Student: Which surface of the target, a JAB domain-containing protein from Bacillota, does this 91-residue minibinder cover?

The target sequence is MTNQKVKSEPKKRVNIVSLQLVKESSVLYAGRKCNSPQALYQLFSPFIEHKDREFLVMAGLSQKLEPTVIQTIHIGTINQSLACPRDILKAALLSNSVSICIAHNHPSGDVLNIVS

The starting binder is MELEVLRAKSGRPIRVEFPDMTEEEARRFYREHREFLEAMIKWYNALEELFVELKGRPPVEVRFYMPKKPDYVVRMFEMDLFRDEDEEELQ

Backbone model:
């Protein structure tokens, strides 16, 4: 008889939602396929060049290998970024990207060591 | 140039390209930045594991680009998340 008592428990609520990407800004790019290191570097350079900290930046690519979305995923060391794979995949899925490209800069300059 | 010296935990080869380097320069870079490359592989393994959970298959192609220049070291990964076919559908 215990199973029949459990069947009378109150109902619970579930949310009905939708998902979307929110545009922050946009950039112009060269308008060619991102199928080479040079093309990828030109796409990513505004986000990683001349930075004094480490950035991890992702770009989703369409079937034509053109950028669909660019997102800065992480600022800091790559060792702390295990959660970043989920965020990268979310952005790629929501933008209907077929490929993911990721750039990570390592600041070359230790300004104090230039003379060394 | 390309060195296939890295492997994912799954055994999938990770294609590492050094677009601005000779073989000697690329091997030197690999030795000098070994800890970083190992961290990148560890990070990639986490991404691959999540991708397999979502898609039921590994990514089709994985590439690491290690450019020589500029002063910043730029790493680029390329993965085919939703491969349709090998044919181009561009019109």
């Amino acid at each position: 008889m215990t199973n029949q008592k459990v069947k009378s428990e109150p109902k619970k609520r579930v949310n009905i939602v939708s998902l979307q990407l929110v545009k922050e800004s946009s950039v112009l790019y060269a308008g060619r396929k991102c199928n080479s290191p040079q093309a990828l570097y030109q796409l990513f350079s505004p986000f990683i060049e001349h930075k004094d900290r480490e950035f991890l930046v992702m770009a989703g690519l369409s079937q034509k290998l053109e950028p669909t979305v660019i997102q800065t995923i992480h600022i800091g060391t790559i060792n702390q970024s295990l959660a970043c794979p989920r965020d990268i995949l979310k952005a790629a899925l929501l933008s209907n990207s077929v490929s993911i490209c990721i750039a990570h800069n390592h600041p070359s300059g230790d300004v104090l060591n230039i003379v060394s | 140039m390309e060195l296939e010296v890295l492997r994912a935990k799954s055994g999938r080869p990770i294609r590492v390209e050094f677009p601005d380097m000779t073989e000697e320069e690329a091997r030197r870079f690999y030795r000098e930045h070994r800890e970083f490359l190992e961290a990148m592989i560890k990070w990639y393994n986490a991404l691959e594991e999540l991708f397999v959970e979502l898609k039921g298959r590994p990514p089709v192609e994985v590439r690491f680009y290690m450019p020589k220049k500029p002063d910043y070291v730029v790493r680029m990964f390329e993965m085919d998340l939703f491969r349709d076919e090998d044919e181009e559908e561009l019109q």

Tutor: It covers a strand and the helices around it. The binder's fourth strand and the following loop pair, backbone to backbone, with target V98 through H106, while their side chains reach target L40, Y41 and I48. The binder's first helix lies against target P85, I88 and L89. All structures and binding effects described here are computed predictions, and none is a measurement.

Student: How does F36E+W43L compare with the start?

Tutor: It comes out far ahead in the prediction and becomes the running best. Binder F36 rests against target H104, whereas E36 touches and hydrogen-bonds to target H106. The bulky binder W43 reaches target S81, P85, I88 and I102; leucine keeps I102 and adds L56. Binder M40 and A46 also gain contacts, so smaller side chains may let the helix settle better. Neither mutation can be credited alone.

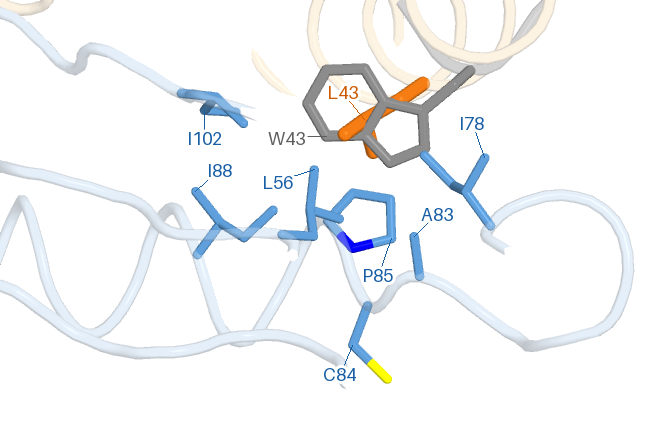
W43L is shown with the old side chain in gray, the new one in orange, and target residues including L56, P85 and I102 in blue. In every panel, a dashed line is a polar contact in that particular model; the discussion ignores those that don't recur across predictions.

Student: What does M40V+K69L do on that background?

Tutor: The predicted effect is strongly negative, so neither is kept. Binder M40 reaches target L56, I78, I102 and H104, but the shorter valine finds no lasting partner, and the binder shifts. Binder position 69 touches target Y41 either way, making the loss of methionine's reach the likelier cause.

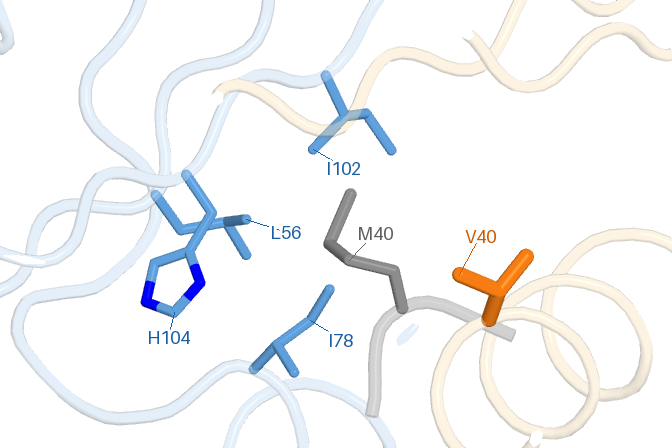
M40V is shown with target L56, I78, I102 and H104.

Student: How about F77M+M79S?

Tutor: This candidate falls far behind in the prediction and is dropped. In the running best, binder F77 and M79 lie against target I102 and I100, respectively, and hydrogen-bond to their backbones. The candidate cannot be placed reliably, so its contacts are unknown. Losing an aromatic ring and a long nonpolar side chain plausibly undermines the strand pairing or the binder's own fold.

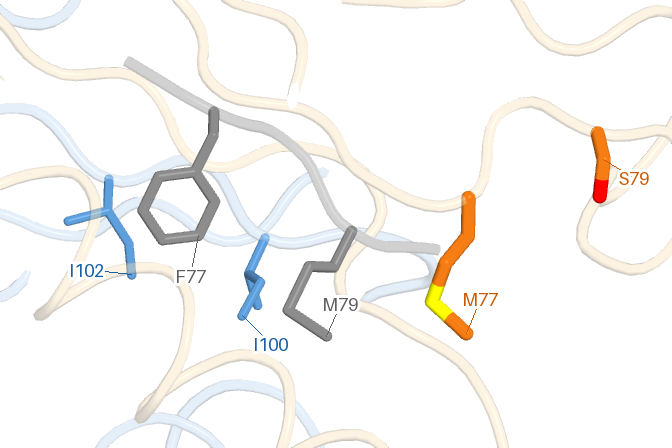
F77M+M79S is overlaid on the earlier design's pose beside target I100 and I102.

Student: What happens with D80L?

Tutor: The predicted effect is positive, and it joins the running best. Binder D80 only grazes target V98 and S99, while leucine settles against V98. A nonpolar side chain probably suits that valine better than a carboxylate, which is costly to shield from water. Elsewhere, binder R75 gains a hydrogen bond to target H104, while binder M40 and L43 lose some packing.

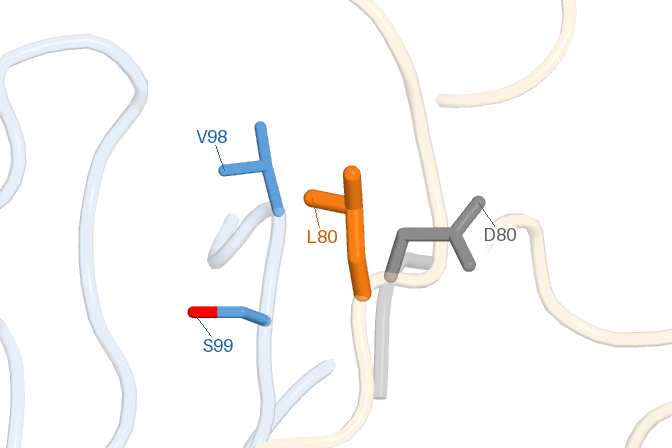
D80L appears beside target V98 and S99.

Student: And K69V+V73H?

Tutor: The prediction is essentially unchanged, so the running best stays. Binder position 69 still touches target Y41, and position 73 keeps its backbone hydrogen bond to target H106. That bond uses no side-chain atoms, which may explain the tolerance.

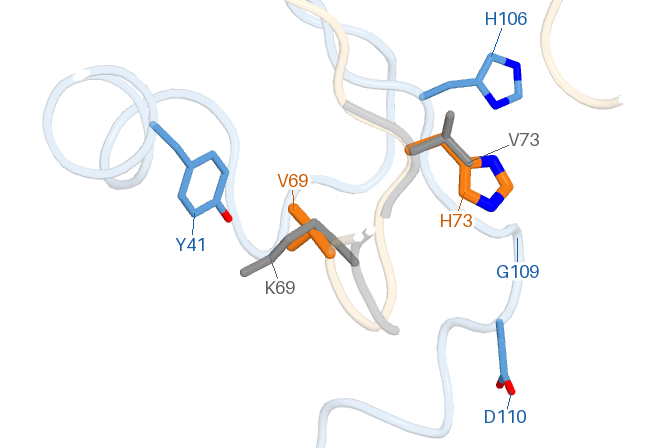
K69V+V73H is shown with target Y41, H106, G109 and D110.

Student: Where does Y72H+R75V rank?

Tutor: It comes out ahead in the prediction, and both mutations are carried forward. Binder Y72 lies against target E49, H50 and P107. Histidine instead nestles among target Y41, I48, E49 and N105, hydrogen-bonding to Y41 and the backbone of I48. Binder V75 gives up arginine's side-chain contacts with target H104 but retains the backbone bond. The smaller polar ring at 72 may fit this recess better, although no candidate separates the two mutations.

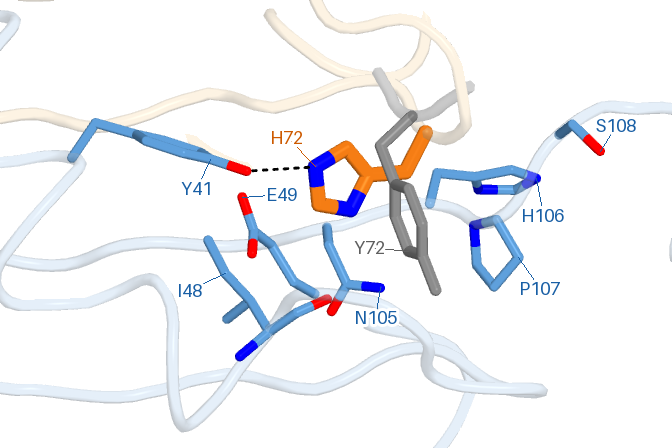
Y72H is shown among target residues including Y41, I48, E49 and N105.

Student: What follows from L50D+K69R?

Tutor: The predicted effect is neutral, and neither is adopted. Binder L50 rests on target P85, R86 and L89, which aspartate hardly reaches. Binder R69 keeps lysine's contact with target Y41, adding a hydrogen bond to it and a salt bridge to target E49. A loss and a gain may cancel, or both may matter little.

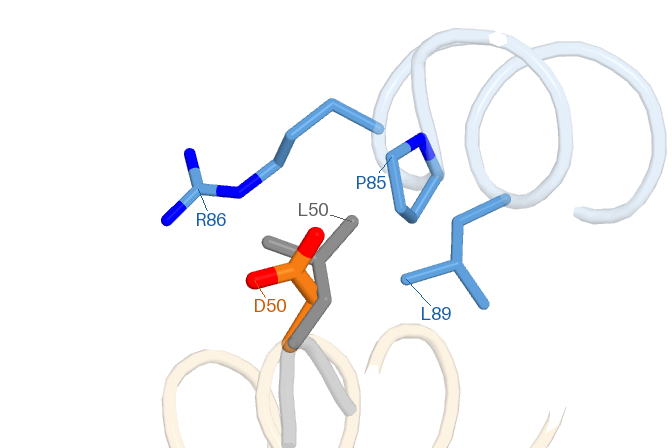
L50D appears with target P85, R86 and L89.

Student: How does L47F+E78R fare?

Tutor: It draws level in the prediction, leaving the running best in place. Binder L47 touches target P85 and I88, while phenylalanine meets P85, L89 and I100. Binder R78 keeps glutamate's hydrogen bond to target S99 and contact with C101, and also reaches L61. Tolerance of this reversal suggests that charge matters little there.

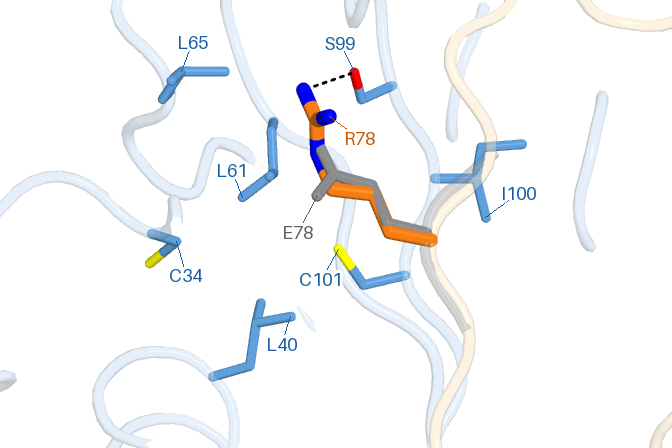
E78R is shown with target residues including L61, S99 and C101.

Student: What about L47V+D84G?

Tutor: No real change is predicted, and the pair is set aside. Binder V47 still touches target P85, with L89 replacing I88, so a smaller nonpolar side chain seems sufficient. Binder position 84 only brushes target Q63, whether it holds aspartate or glycine.

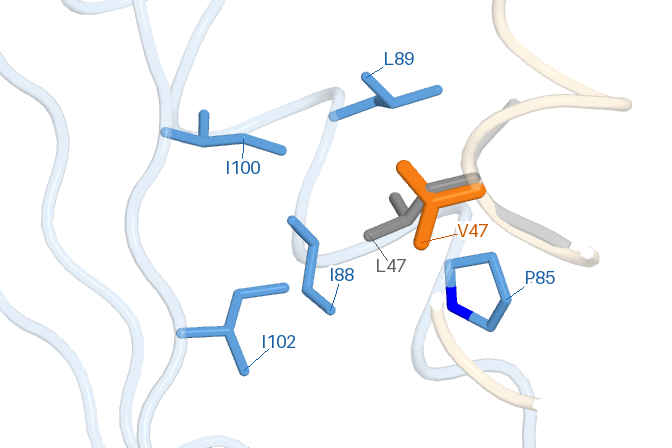
L47V appears among target P85, I88, L89, I100 and I102.

Student: And L50V+L54A?

Tutor: The prediction is about the same, so both leucines stay. Binder V50 retains target P85 and R86 but loses L89, while position 54 makes only glancing contact before and after. Binder E53 gains a salt bridge to target R86. This end of the helix appears to need little bulk.

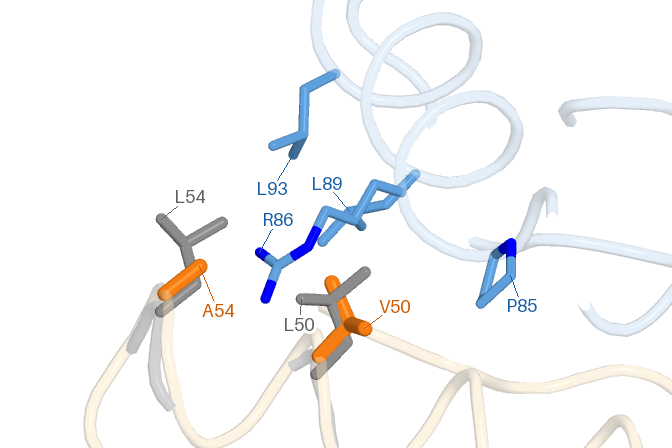
L50V+L54A is shown with target P85, R86, L89 and L93.

Student: What is the effect of M40L+H72E?

Tutor: It ties in the prediction and is not carried forward. Leucine at binder position 40 loses target A103 but still reaches I102 and H104, unlike valine, supporting the idea that reach matters. Binder E72 keeps the hydrogen bond to target Y41 and loses histidine's other contacts. The contacts do not explain why that loss has no apparent cost.

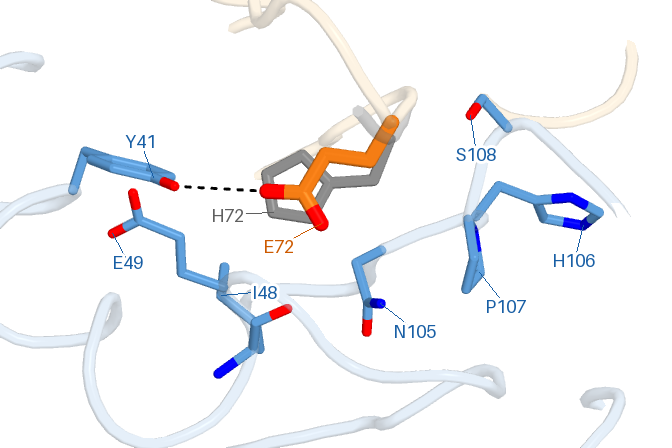
H72E is shown among target residues including Y41, I48, E49 and N105.

Student: How does E36L+R63E compare?

Tutor: Its predicted effect is neutral, and the running best stands. Binder E36 touches target H106, and leucine touches both H104 and H106, so glutamate's charge seems dispensable. Binder position 63 has no persistent target partner in either form.

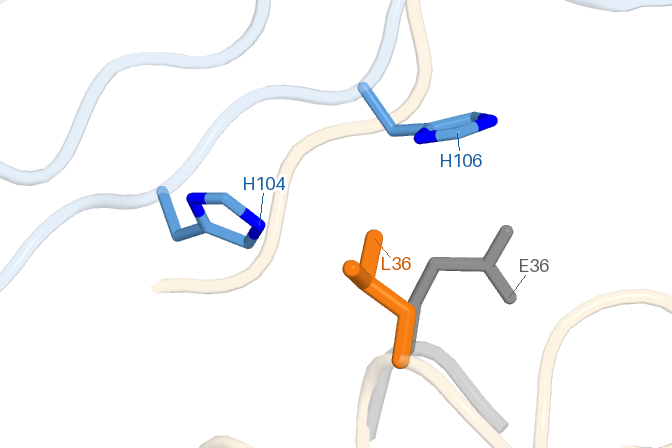
E36L appears beside target H104 and H106.

Student: What does L50D+E78I give?

Tutor: A level prediction, so neither is kept. Binder D50 loses leucine's contact with target L89, stays on P85 and forms a salt bridge with R86. Binder L47 and F51 pick up target L89, perhaps compensating. Isoleucine at binder position 78 still lies against target S99 and C101, suggesting that glutamate's hydrogen bond is optional.

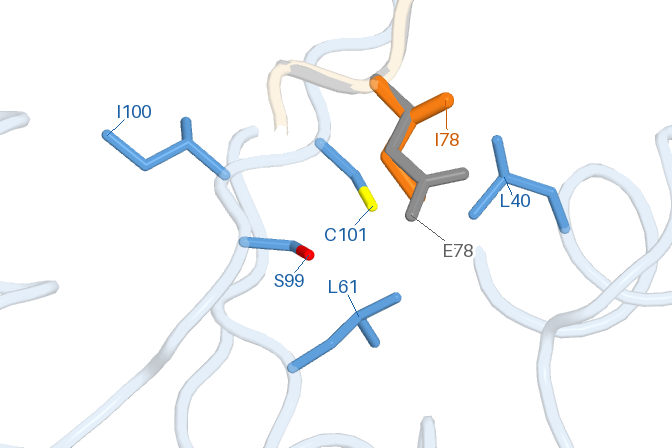
E78I is shown with target residues including S99, I100 and C101.

Student: What happens with L47G+L54D?

Tutor: The candidate lands far behind in the prediction and is discarded. Binder L47 covers target P85 and I88, whereas glycine merely skims L89. Binder D54 loses leucine's faint contact with target L89 and L93, and farther away binder H72 lets go of target I48. Glycine probably leaves a gap and destabilizes the helix, consistent with valine and phenylalanine being tolerated at 47. The new charge at 54 may also contribute.

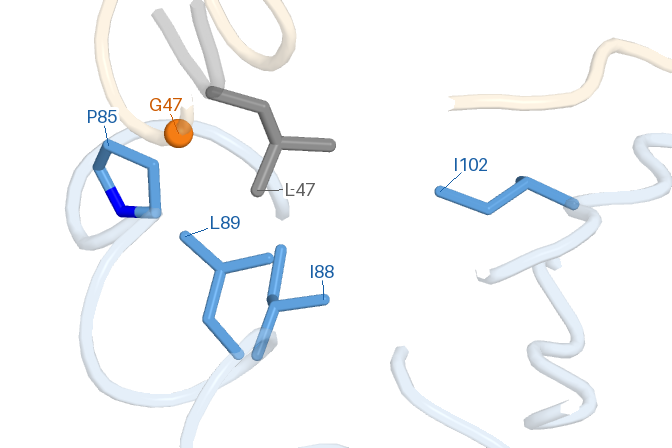
L47G appears with target P85, I88, L89 and I102.

Student: And K42E+E78M?

Tutor: The prediction hardly moves, and the running best is unchanged. Binder K42 only grazes target Q80, and E42 has no stable target contact. Binder M78 lies on target S99 and C101 without glutamate's hydrogen bond, much as isoleucine does.

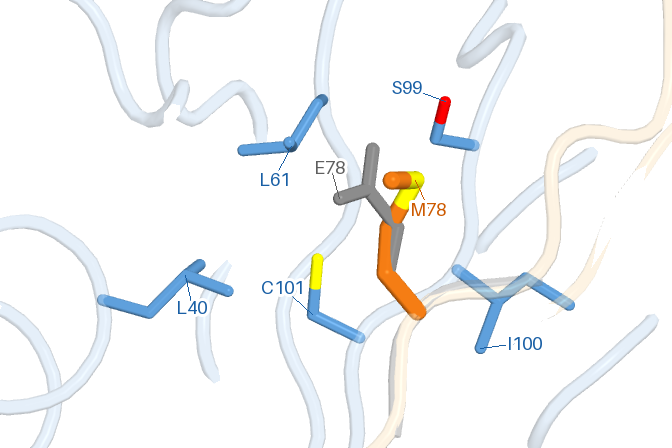
E78M is shown with target residues including L61, S99 and C101.

Student: How does A46R do?

Tutor: It comes out even in the prediction, so alanine stays. Both side chains touch target P85, and arginine adds a hydrogen bond to the backbone of target L82. The cost of restraining a long, flexible side chain may offset that bond.

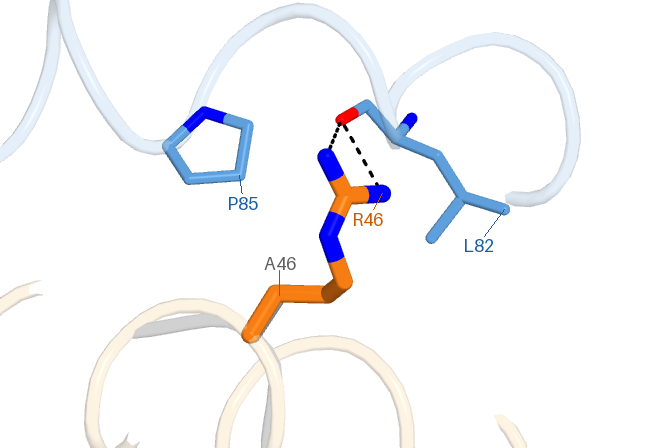
A46R appears beside target L82 and P85.

Student: What about L43V?

Tutor: The predicted effect is neutral, and leucine is retained. Binder L43 touches target L56, while valine touches target L82, and binder A39 and L47 gain contacts with target I78 and I102, respectively. One set of nonpolar contacts seems to substitute for another.

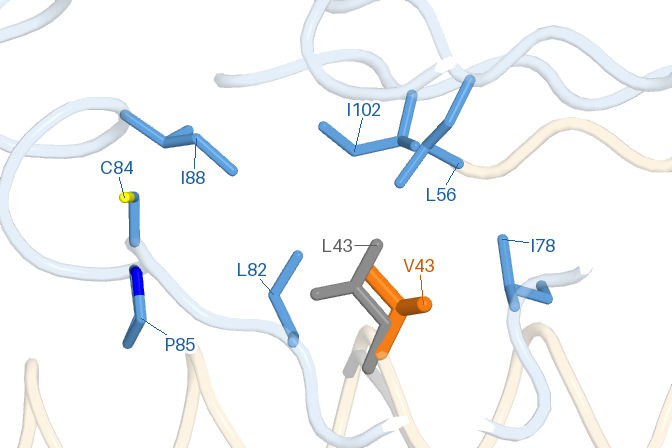
L43V is shown among target residues including L56, I78, L82 and I102.

Student: Which design ranks best overall?

Tutor: The one carrying F36E+W43L+Y72H+R75V+D80L. It comes out far ahead of the start in the prediction, with a confidently modelled interface.

Its sequence is MELEVLRAKSGRPIRVEFPDMTEEEARRFYREHREELEAMIKLYNALEELFVELKGRPPVEVRFYMPKKPDHVVVMFEMLLFRDEDEEELQ

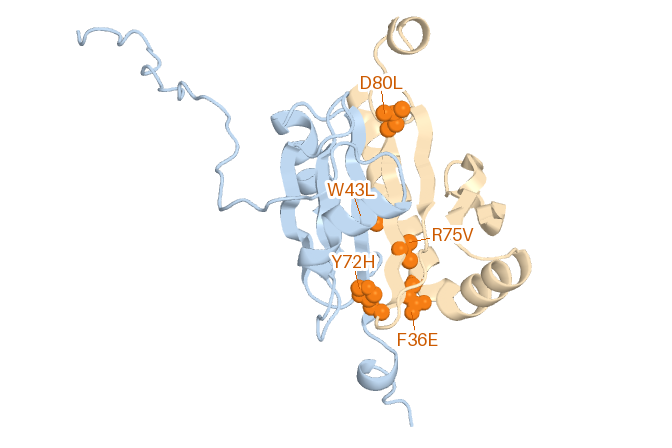
The whole final complex is shown with the target in pale blue, the binder in pale orange, and side chains that differ from the start as orange spheres.

Student: So what does this target want from a binder?

Tutor: The predictions favor a strand paired along target V98 through H106 and supported by nonpolar side chains: binder F77 on target I102, M79 alongside target I100, and L80 and F82 on target V98. Leucine at 80 is the only gain traced to a single mutation. Binder V74 and M76 cover the area around target Y41, though no candidate varies them. Nearby, histidine at binder position 72 is favored together with valine at 75, and glutamate, which also hydrogen-bonds to target Y41, is tolerated at 72.

On the binder's helix, they favor methionine or leucine at 40 to reach target I102 and H104, and a nonpolar side chain at 47 over target P85. Glutamate or leucine at 36 and leucine or valine at 43 appear preferable to the starting aromatic pair. Binder positions 46, 50, 69 and 78 accept varied chemistry, and candidates adding hydrogen bonds or salt bridges there bring no net predicted gain.

The changes to avoid are those that strip nonpolar bulk from the core of the interface. Each comes from a double mutation, so individual blame is inferred, but the predictions strongly disfavor the candidates with valine at binder position 40, glycine at 47, or methionine and serine at 77 and 79.